Student: The target is a HicB-like antitoxin domain-containing protein from Chloroflexota: MDFAKILQSKLEADGSMRHILLYTDEDGAWCASVPSLPGCHSQGATREETLVNIKEAIALYVEALKEDGVPVPDEPEIMVLEQV

The starting nanobody, numbered sequentially, is: QVQLQESGGGTVQPGGSLKLSCSAAPELTISSYSMGWFRQAPGQEREFVAGIGYNGGITYYADSVKGRFTISRDNAMNAVYLQMNSVKAEDTAVYYCAAGRRRFIFPFEKFFDYWGQGTQVTVSS

Structure prediction before any mutation:
């Protein structure tokens, strides 16, 4: 993935703000991931749709953790995207 | 009742390679789904192995297989694959293919609606 085309944003979900990575794939589909929630991803046809999808995904992910008795990870104060 | 069928399981030596296939029935068009592989060893809970978005744009791996396994999909053939390289004894399990909602890629089995019957992989000398 080319980090130059990855957008970092914050999104209110599950009662807190989460850092979101937004990008497009080879087919032009929008993708989102949540670094603080490993494996939490969404896709959509537009940036706006993908943000709606990732907000829903965060809520479901957190619900699944709580149902399994697993602590919900805190959001780090600082998150830095670096190309090395 | 089975809309997903795994194949390619068998016995493989430690350090070896094996490729699993998952074929979907015609009524289950995988381009409408996120797909995943899970596995279950005897006496263990079923665990997530790898997931792939509806178009292959997102892949995600459990830490225990990252760098050794590769998930892929061929929407034209209505199939999903798991290339297993550098296999270890702890990879011995029944491997399941699963289909989940198009808009999410999750490591939780409860979000997958369709499941195959499983294929046995045994890593032994």
């Amino acid at each position: 993935m080319d980090f130059a085309k990855i957008l970092q944003s914050k999104l209110e979900a599950d009662g807190s703000m989460r850092h979101i990575l937004l990008y497009t794939d080879e087919d032009g589909a929008w993708c989102a991931s949540v670094p603080s929630l490993p494996g939490c991803h969404s896709q959509g046809a537009t940036r706006e749709e993908t943000l709606v999808n990732i907000k829903e995904a965060i809520a479901l992910y957190v619900e699944a953790l709580k149902e399994d008795g697993v602590p919900v990870p805190d959001e780090p104060e600082i998150m830095v995207l670096e190309q090395v | 009742q089975v809309q997903l069928q795994e194949s390619g399981g068998g016995t493989v030596q430690p350090g070896g390679s094996l490729k699993l296939s998952c074929s979907a029935a015609p009524e289950l068009t995988i381009s409408s789904y996120s797909m995943g592989w899970f596995r279950q060893a005897p006496g263990q809970e079923r665990e997530f192995v790898a997931g792939i978005g509806y178009n292959g744009g997102i892949t995600y791996y459990a830490d225990s297989v990252k760098g050794r396994f590769t998930i892929s999909r061929d929407n034209a053939m209505n199939a999903v694959y798991l290339q297993m390289n550098s296999v270890k004894a702890e990879d011995t399990a029944v491997y399941y293919c699963a289909a989940g909602r198009r808009r999410f890629i999750f490591p939780f089995e409860k979000f997958f609606d369709y499941w195959g019957q499983g294929t046995q992989v045994t890593v032994s000398s």

Tutor: Every structure and binding outcome here is computed rather than measured.

Student: The binder's Lys110 touches the target's Ala64 and forms a salt bridge with Glu67. What would you anticipate from K110R?

Tutor: Essentially no predicted change. Arginine keeps both contacts and adds a bridge to target Asp68, perhaps worth little because water competes for the charges. The starting design remains the incumbent, the best so far, on which each mutant is built.

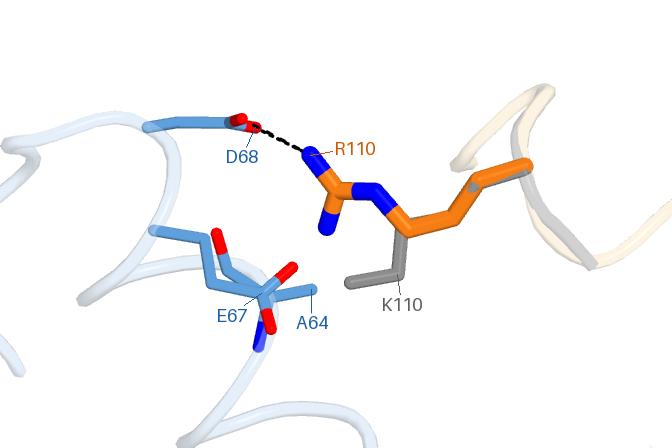
K110R, with the old side chain gray, the new one orange, and target Ala64, Glu67 and Asp68 blue. Each close-up shows one of several predicted models, with close polar atoms joined by dashes; the text follows the consensus of the predictions, so the two can differ.

Student: Binder Tyr54 touches target Gln43, and binder Tyr60 covers target Pro38, Gly39 and His41. Binder Ile105 contacts target His41 and Gln43, pairing backbones with the histidine. Does Y54F+Y60R+I105L help or harm?

Tutor: It harms predicted binding. The phenylalanine gains a backbone hydrogen bond to Gln43, but the arginine loses His41 and the leucine lacks the backbone pairing. Loosening around His41 may be responsible, though no single replacement can be blamed.

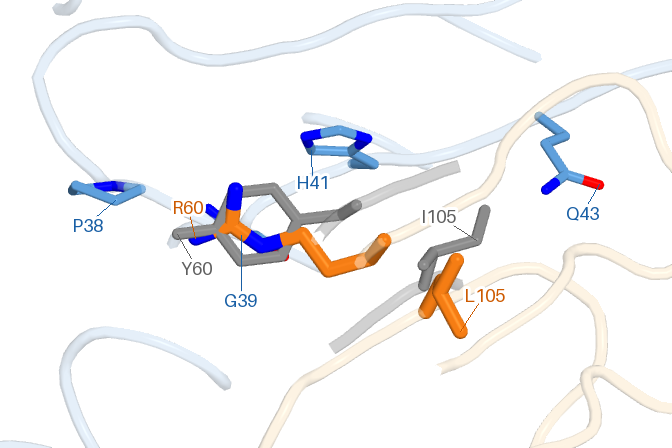
I105L and Y60R beside target Pro38, Gly39, His41 and Gln43.

Student: Binder Ile58 rests against the target's strand residues Cys31, His41 and Gln43. Does I58W weaken the hold?

Tutor: Yes, the modelled hold is reduced. Tryptophan keeps His41 but trades the others for target Tyr23, and binder Asn55 and Ile105 lose contact with Gln43. The ring is probably too bulky here.

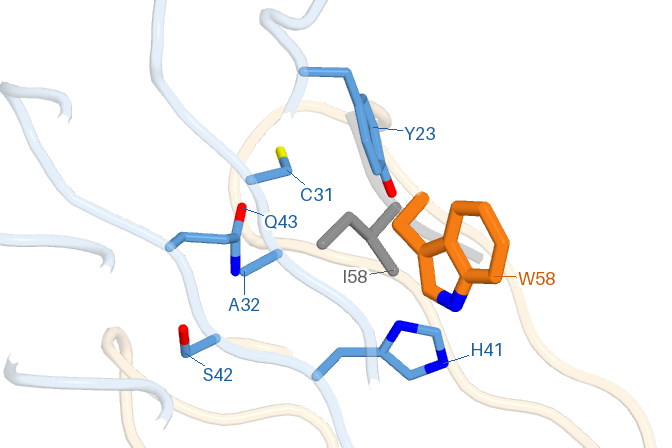
I58W among target Tyr23, Cys31, His41 and Gln43.

Student: Binder Gly57 grazes target Asp25 and Gln43, while binder Phe104 lies against the target's helical Glu56, Ala57 and Leu60. With Ile105 also replaced, what do you expect from G57N+F104K+I105K?

Tutor: A large predicted decline, with no reliable placement of the binder. Putting charges where hydrophobic side chains meet the target is a plausible cause.

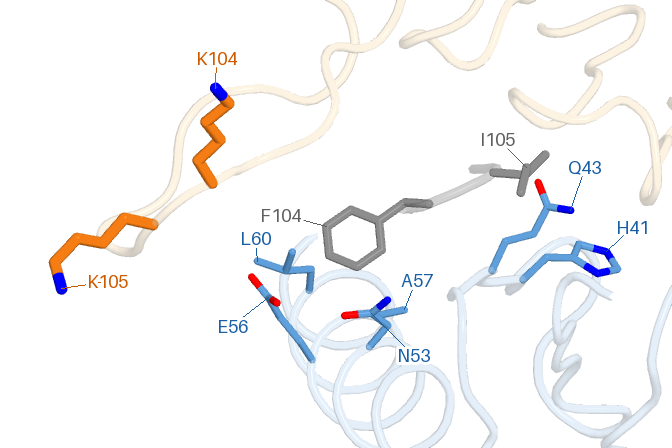
F104K and I105K laid onto the incumbent's pose, near target His41, Gln43, Glu56, Ala57 and Leu60.

Student: Binder Phe106 meets target Ala57, Leu60 and Tyr61. Tell me plainly whether F106L helps or harms.

Tutor: It helps predicted binding and becomes the incumbent. Leucine keeps those contacts and adds target Cys40, while binder Phe104 reaches target Ser42, although binder Ile105 retains only its backbone pairing. A smaller, branched side chain may settle better between the target's helix and loop.

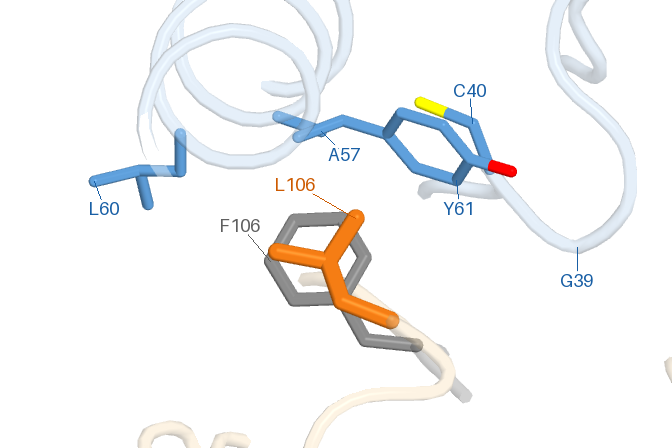
F106L beside target Cys40, Ala57, Leu60 and Tyr61.

Student: Binder Asn55 hydrogen-bonds to target Asp25, Asp27 and Gln43, while binder Tyr60 and Phe104 cover the Pro38 loop and the helix. Does N55K+Y60N+F104L loosen the hold?

Tutor: Yes, it is predicted to. Lysine loses those bonds and leucine loses target Ser42. That may outweigh the new asparagine's bonds to target Gly39 and His41 and the renewed packing of binder Ile105.

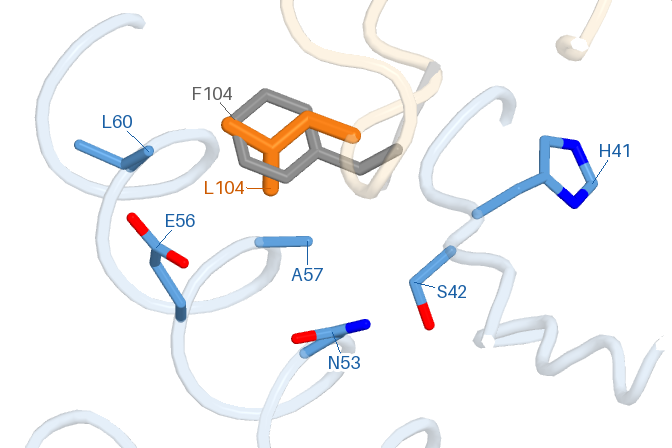
F104L near target Ser42, Glu56, Ala57 and Leu60.

Student: Binder Phe108 contacts target Tyr61, Ala64 and Leu65, with binder Ile58 on the strands and Tyr60 on the loop. What would I58T+Y60W+F108W bring?

Tutor: A computed decline. Both tryptophans preserve the old contacts, and Trp108 adds a hydrogen bond to target Asp68. Threonine bonds to target Tyr23 but leaves Cys31 and Gln43, possibly the costlier change.

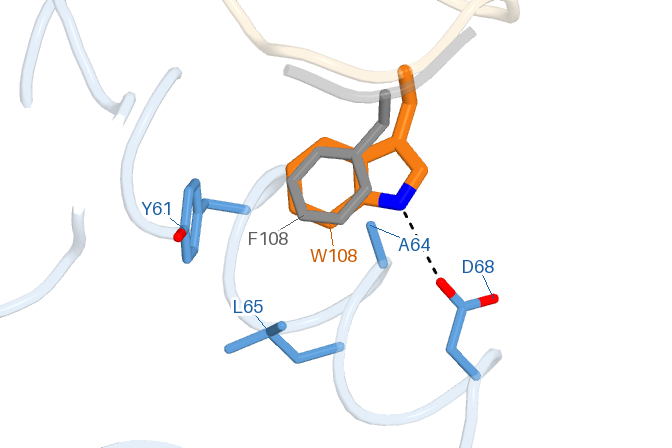
F108W beside target Tyr61, Ala64, Leu65 and Asp68.

Student: Binder Pro107 touches target Gly39 and Tyr61. Replacing it along with those same strand and loop contacts, does I58M+Y60I+P107L help or harm?

Tutor: It harms modelled binding. Methionine keeps the strand contacts, but isoleucine loses target Pro38 and Gly39, and leucine loses Tyr61 while pairing backbones with Gly39. Proline's rigidity may also be missed.

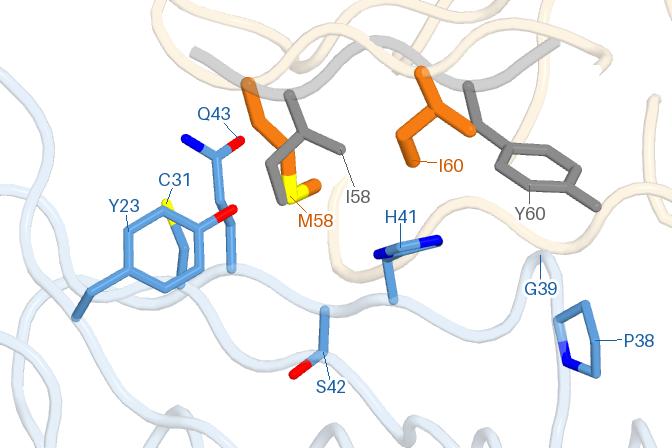
I58M and Y60I near target Cys31, Pro38, Gly39, His41 and Gln43.

Student: In this incumbent, binder Lys110 only bridges to target Glu67. Does K110R reduce the hold here?

Tutor: No, the predicted hold is about the same. Arginine adds target Ala64 and Asp68, but the extra charge pairing again seems to buy little, and lysine stays.

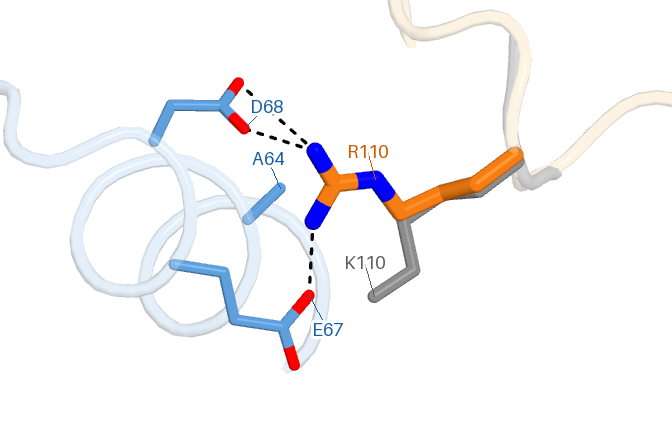
K110R beside target Ala64, Glu67 and Asp68.

Student: Binder Arg103 pairs backbones with target Gln43, touches Asn53 and forms a salt bridge with Glu56. Binder Tyr54 and Ile105 still meet Gln43 and His41, respectively. What do you anticipate from Y54L+R103N+I105L?

Tutor: A predicted improvement, making this the incumbent. The salt bridge goes, but both backbone pairings survive. Target Gln43 loses its bond to binder Asn55 and gains hydrogen bonds with binder Ser34, Leu54 and Arg102, the latter two involving backbone. A better fit around Gln43 may explain it, though the credit cannot be divided.

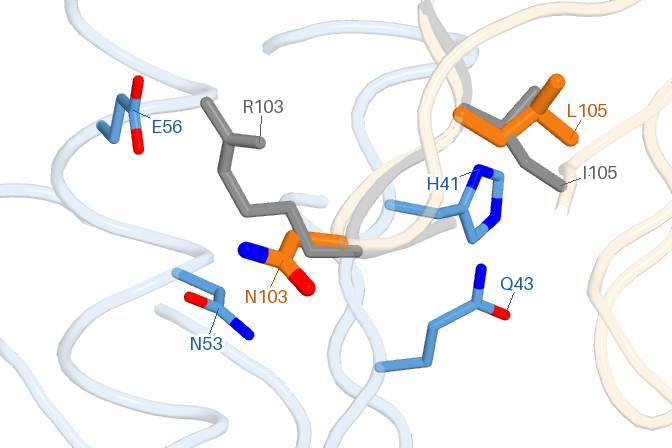
R103N and I105L near target His41, Gln43, Asn53 and Glu56.

Student: Binder Leu54 touches target Gln43, binder Asn103 touches target Asn53, and binder Phe104 spans target Ser42 and the helix. Does L54Y+N103G+F104G help or harm?

Tutor: It greatly harms predicted binding. Tyrosine keeps Gln43, but the glycines give up the helix contacts, and binder Ser34 and Arg102 release Gln43. Lost packing and a floppier binder loop are likely causes.

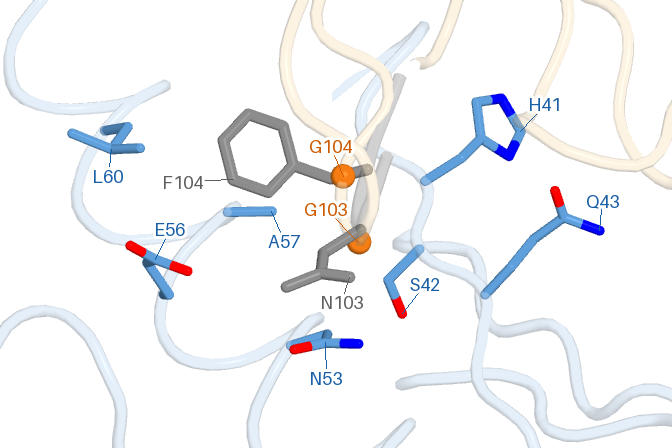
F104G and N103G near target Ser42, Gln43, Asn53, Glu56, Ala57 and Leu60.

Student: Binder Tyr60 now touches just target Pro38 and Gly39. Does Y60H weaken the hold?

Tutor: No, the modelled hold is essentially unaffected, so the incumbent stays. Histidine makes the same contacts, suggesting that a smaller ring suffices.

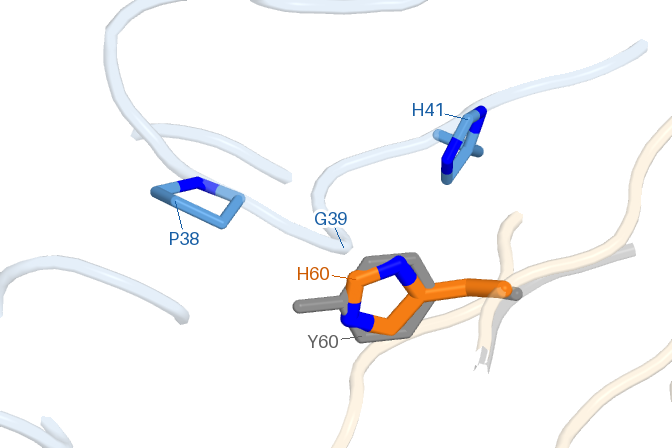
Y60H beside target Pro38, Gly39 and His41.

Student: Binder Gly57 skims target Tyr23, Asp25 and Cys31, while binder Ile58 and Arg102 both reach Gln43. What would you expect from G57R+I58V+R102S?

Tutor: A predicted decline. The new arginine meets Asp25 and serine preserves the backbone bond, but valine falls short of Gln43. That gap, or losing glycine's flexibility, may be the cost.

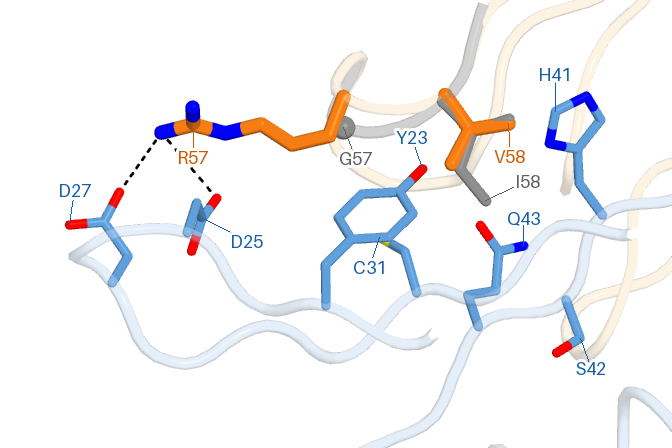
I58V and G57R near target Asp25, Cys31, His41 and Gln43.

Student: Binder Phe111 leans on target Leu60 and Ala64. Does F111Y help or harm?

Tutor: Neither, really, in the prediction. Tyrosine keeps both and hydrogen-bonds to Leu60's backbone, while binder Lys110 gains a bridge to target Glu63. These polar gains may merely repay the cost of shedding water, and phenylalanine stays.

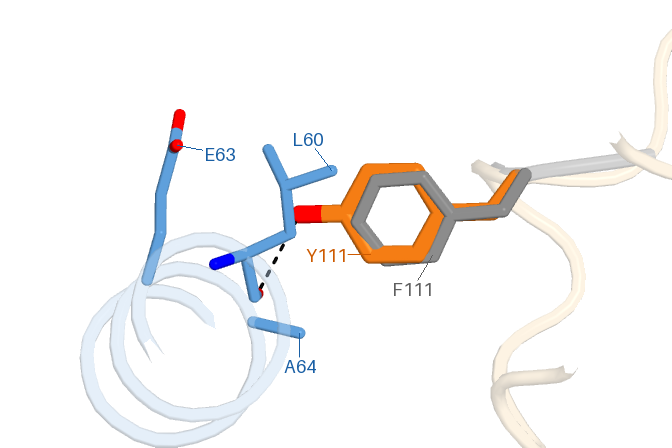
F111Y beside target Leu60, Glu63 and Ala64.

Student: Binder Ser34 bonds to target Gln43, binder Asn55 brushes target Asp27, and binder Phe111 sits on the helix. Does S34K+N55R+F111Q reduce the hold?

Tutor: Yes, the predicted hold falls sharply. Neither lysine nor arginine finds a stable partner, glutamine only grazes Leu60, and binder Leu54 and Arg102 lose contacts with Gln43. Long, charged side chains may disrupt the arrangement around it.

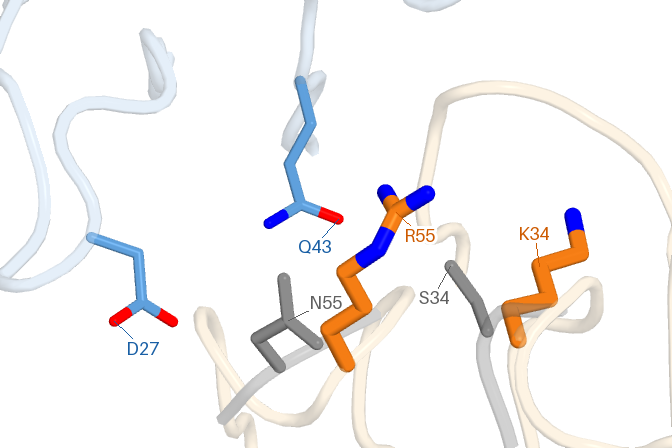
N55R and S34K near target Asp27 and Gln43.

Student: With binder Tyr60 on target Pro38 and Gly39, what do you anticipate from Y60D?

Tutor: Essentially no computed change, so tyrosine stays. Aspartate touches target His41 instead, and binder Leu105 settles against it too, while binder Leu106 loses target Leu60. The gains and losses may cancel.

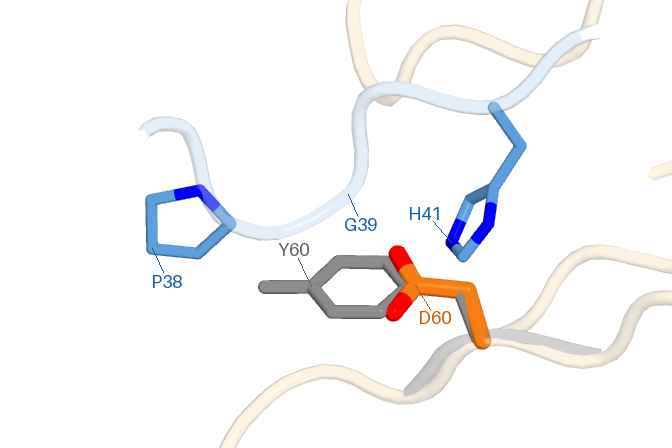
Y60D beside target Pro38, Gly39 and His41.

Student: Binder Phe104, Leu106 and Pro107 together cover the target's helix at Glu56, Ala57, Leu60 and Tyr61. Does F104Y+L106M+P107N help or harm?

Tutor: It harms predicted binding. Methionine keeps leucine's contacts, but tyrosine loses Glu56 and asparagine loses Tyr61. Added polarity probably suits this largely hydrophobic face poorly.

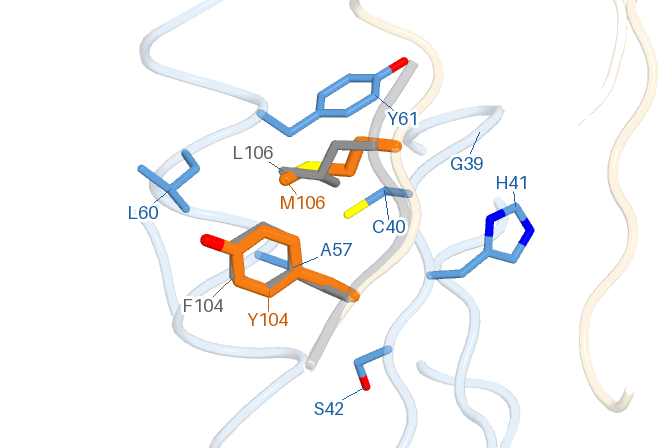
F104Y and L106M near target Cys40, Ser42, Ala57, Leu60 and Tyr61.

Student: Binder Ile58, Tyr60 and Phe104 meet the strands, loop and helix, respectively. Does I58V+Y60R+F104Y loosen the hold?

Tutor: Yes, the modelled hold is far weaker. Valine loses target Gln43, yet the other contacts persist, so the contacts do not explain so large a drop.

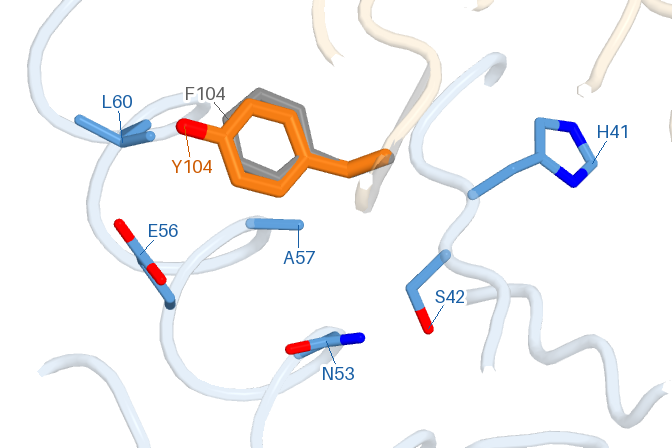
F104Y beside target Ser42, Glu56, Ala57 and Leu60.

Student: With binder Phe111 against target Leu60 and Ala64, what would F111L do?

Tutor: Essentially nothing to predicted binding, and the incumbent stays. Leucine keeps only Leu60, which may be enough.

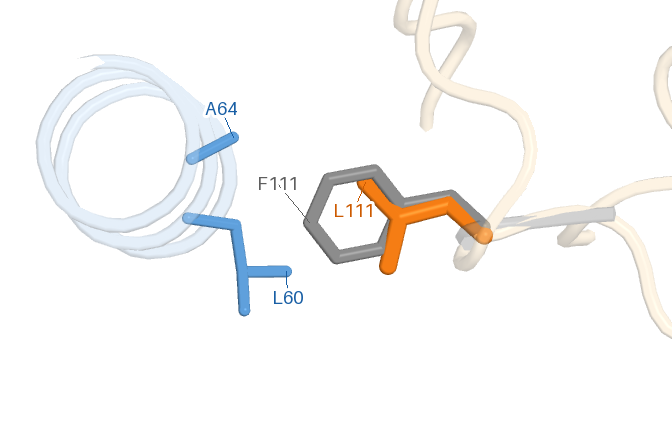
F111L beside target Leu60 and Ala64.

Student: Which design is best overall?

Tutor: The one carrying Y54L+R103N+I105L+L106 in place of Phe106, that is, F106L followed by the triple replacement. It has a confidently modelled interface and is predicted to bind far better than the start: QVQLQESGGGTVQPGGSLKLSCSAAPELTISSYSMGWFRQAPGQEREFVAGIGLNGGITYYADSVKGRFTISRDNAMNAVYLQMNSVKAEDTAVYYCAAGRRNFLLPFEKFFDYWGQGTQVTVSS

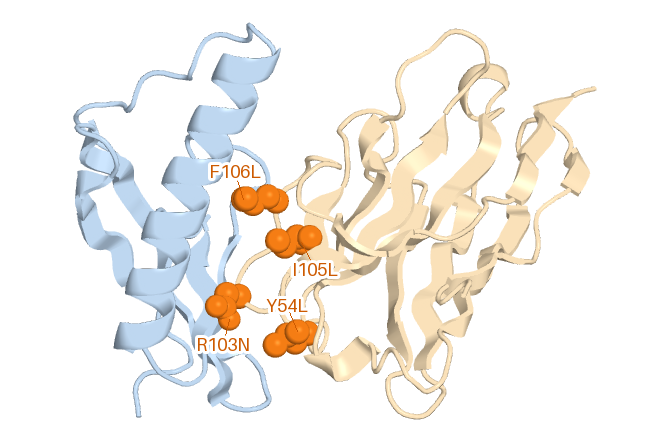
The final complex, with the target pale blue, the binder pale orange and the side chains that differ from the start as orange spheres.

Student: What does this target want from a binder?

Tutor: The predictions favor a CDR3 loop that pairs backbones with the target's strand and lays hydrophobic side chains along its helix. Binder Asn103 and Leu105 supply the pairing, to target Gln43 and His41. On the helix, the preferred binder residues are aromatic Phe104 and Phe108, compact Leu106 and rigid Pro107, though only Leu106 has its benefit isolated. Binder Ile58 offers a medium-sized hydrophobic fit to the strands, while small, polar Ser34 and nonpolar Leu54 help surround target Gln43.

Binder position 60 tolerates histidine or aspartate, position 111 tolerates tyrosine or leucine, and extra salt bridges from position 110 bring no predicted gain. The predictions disfavor tryptophan at binder position 58, along with combinations that shrink Ile58, replace Phe104 or Pro107, or put long, positive side chains at positions 34, 55, 57, 60 or 105.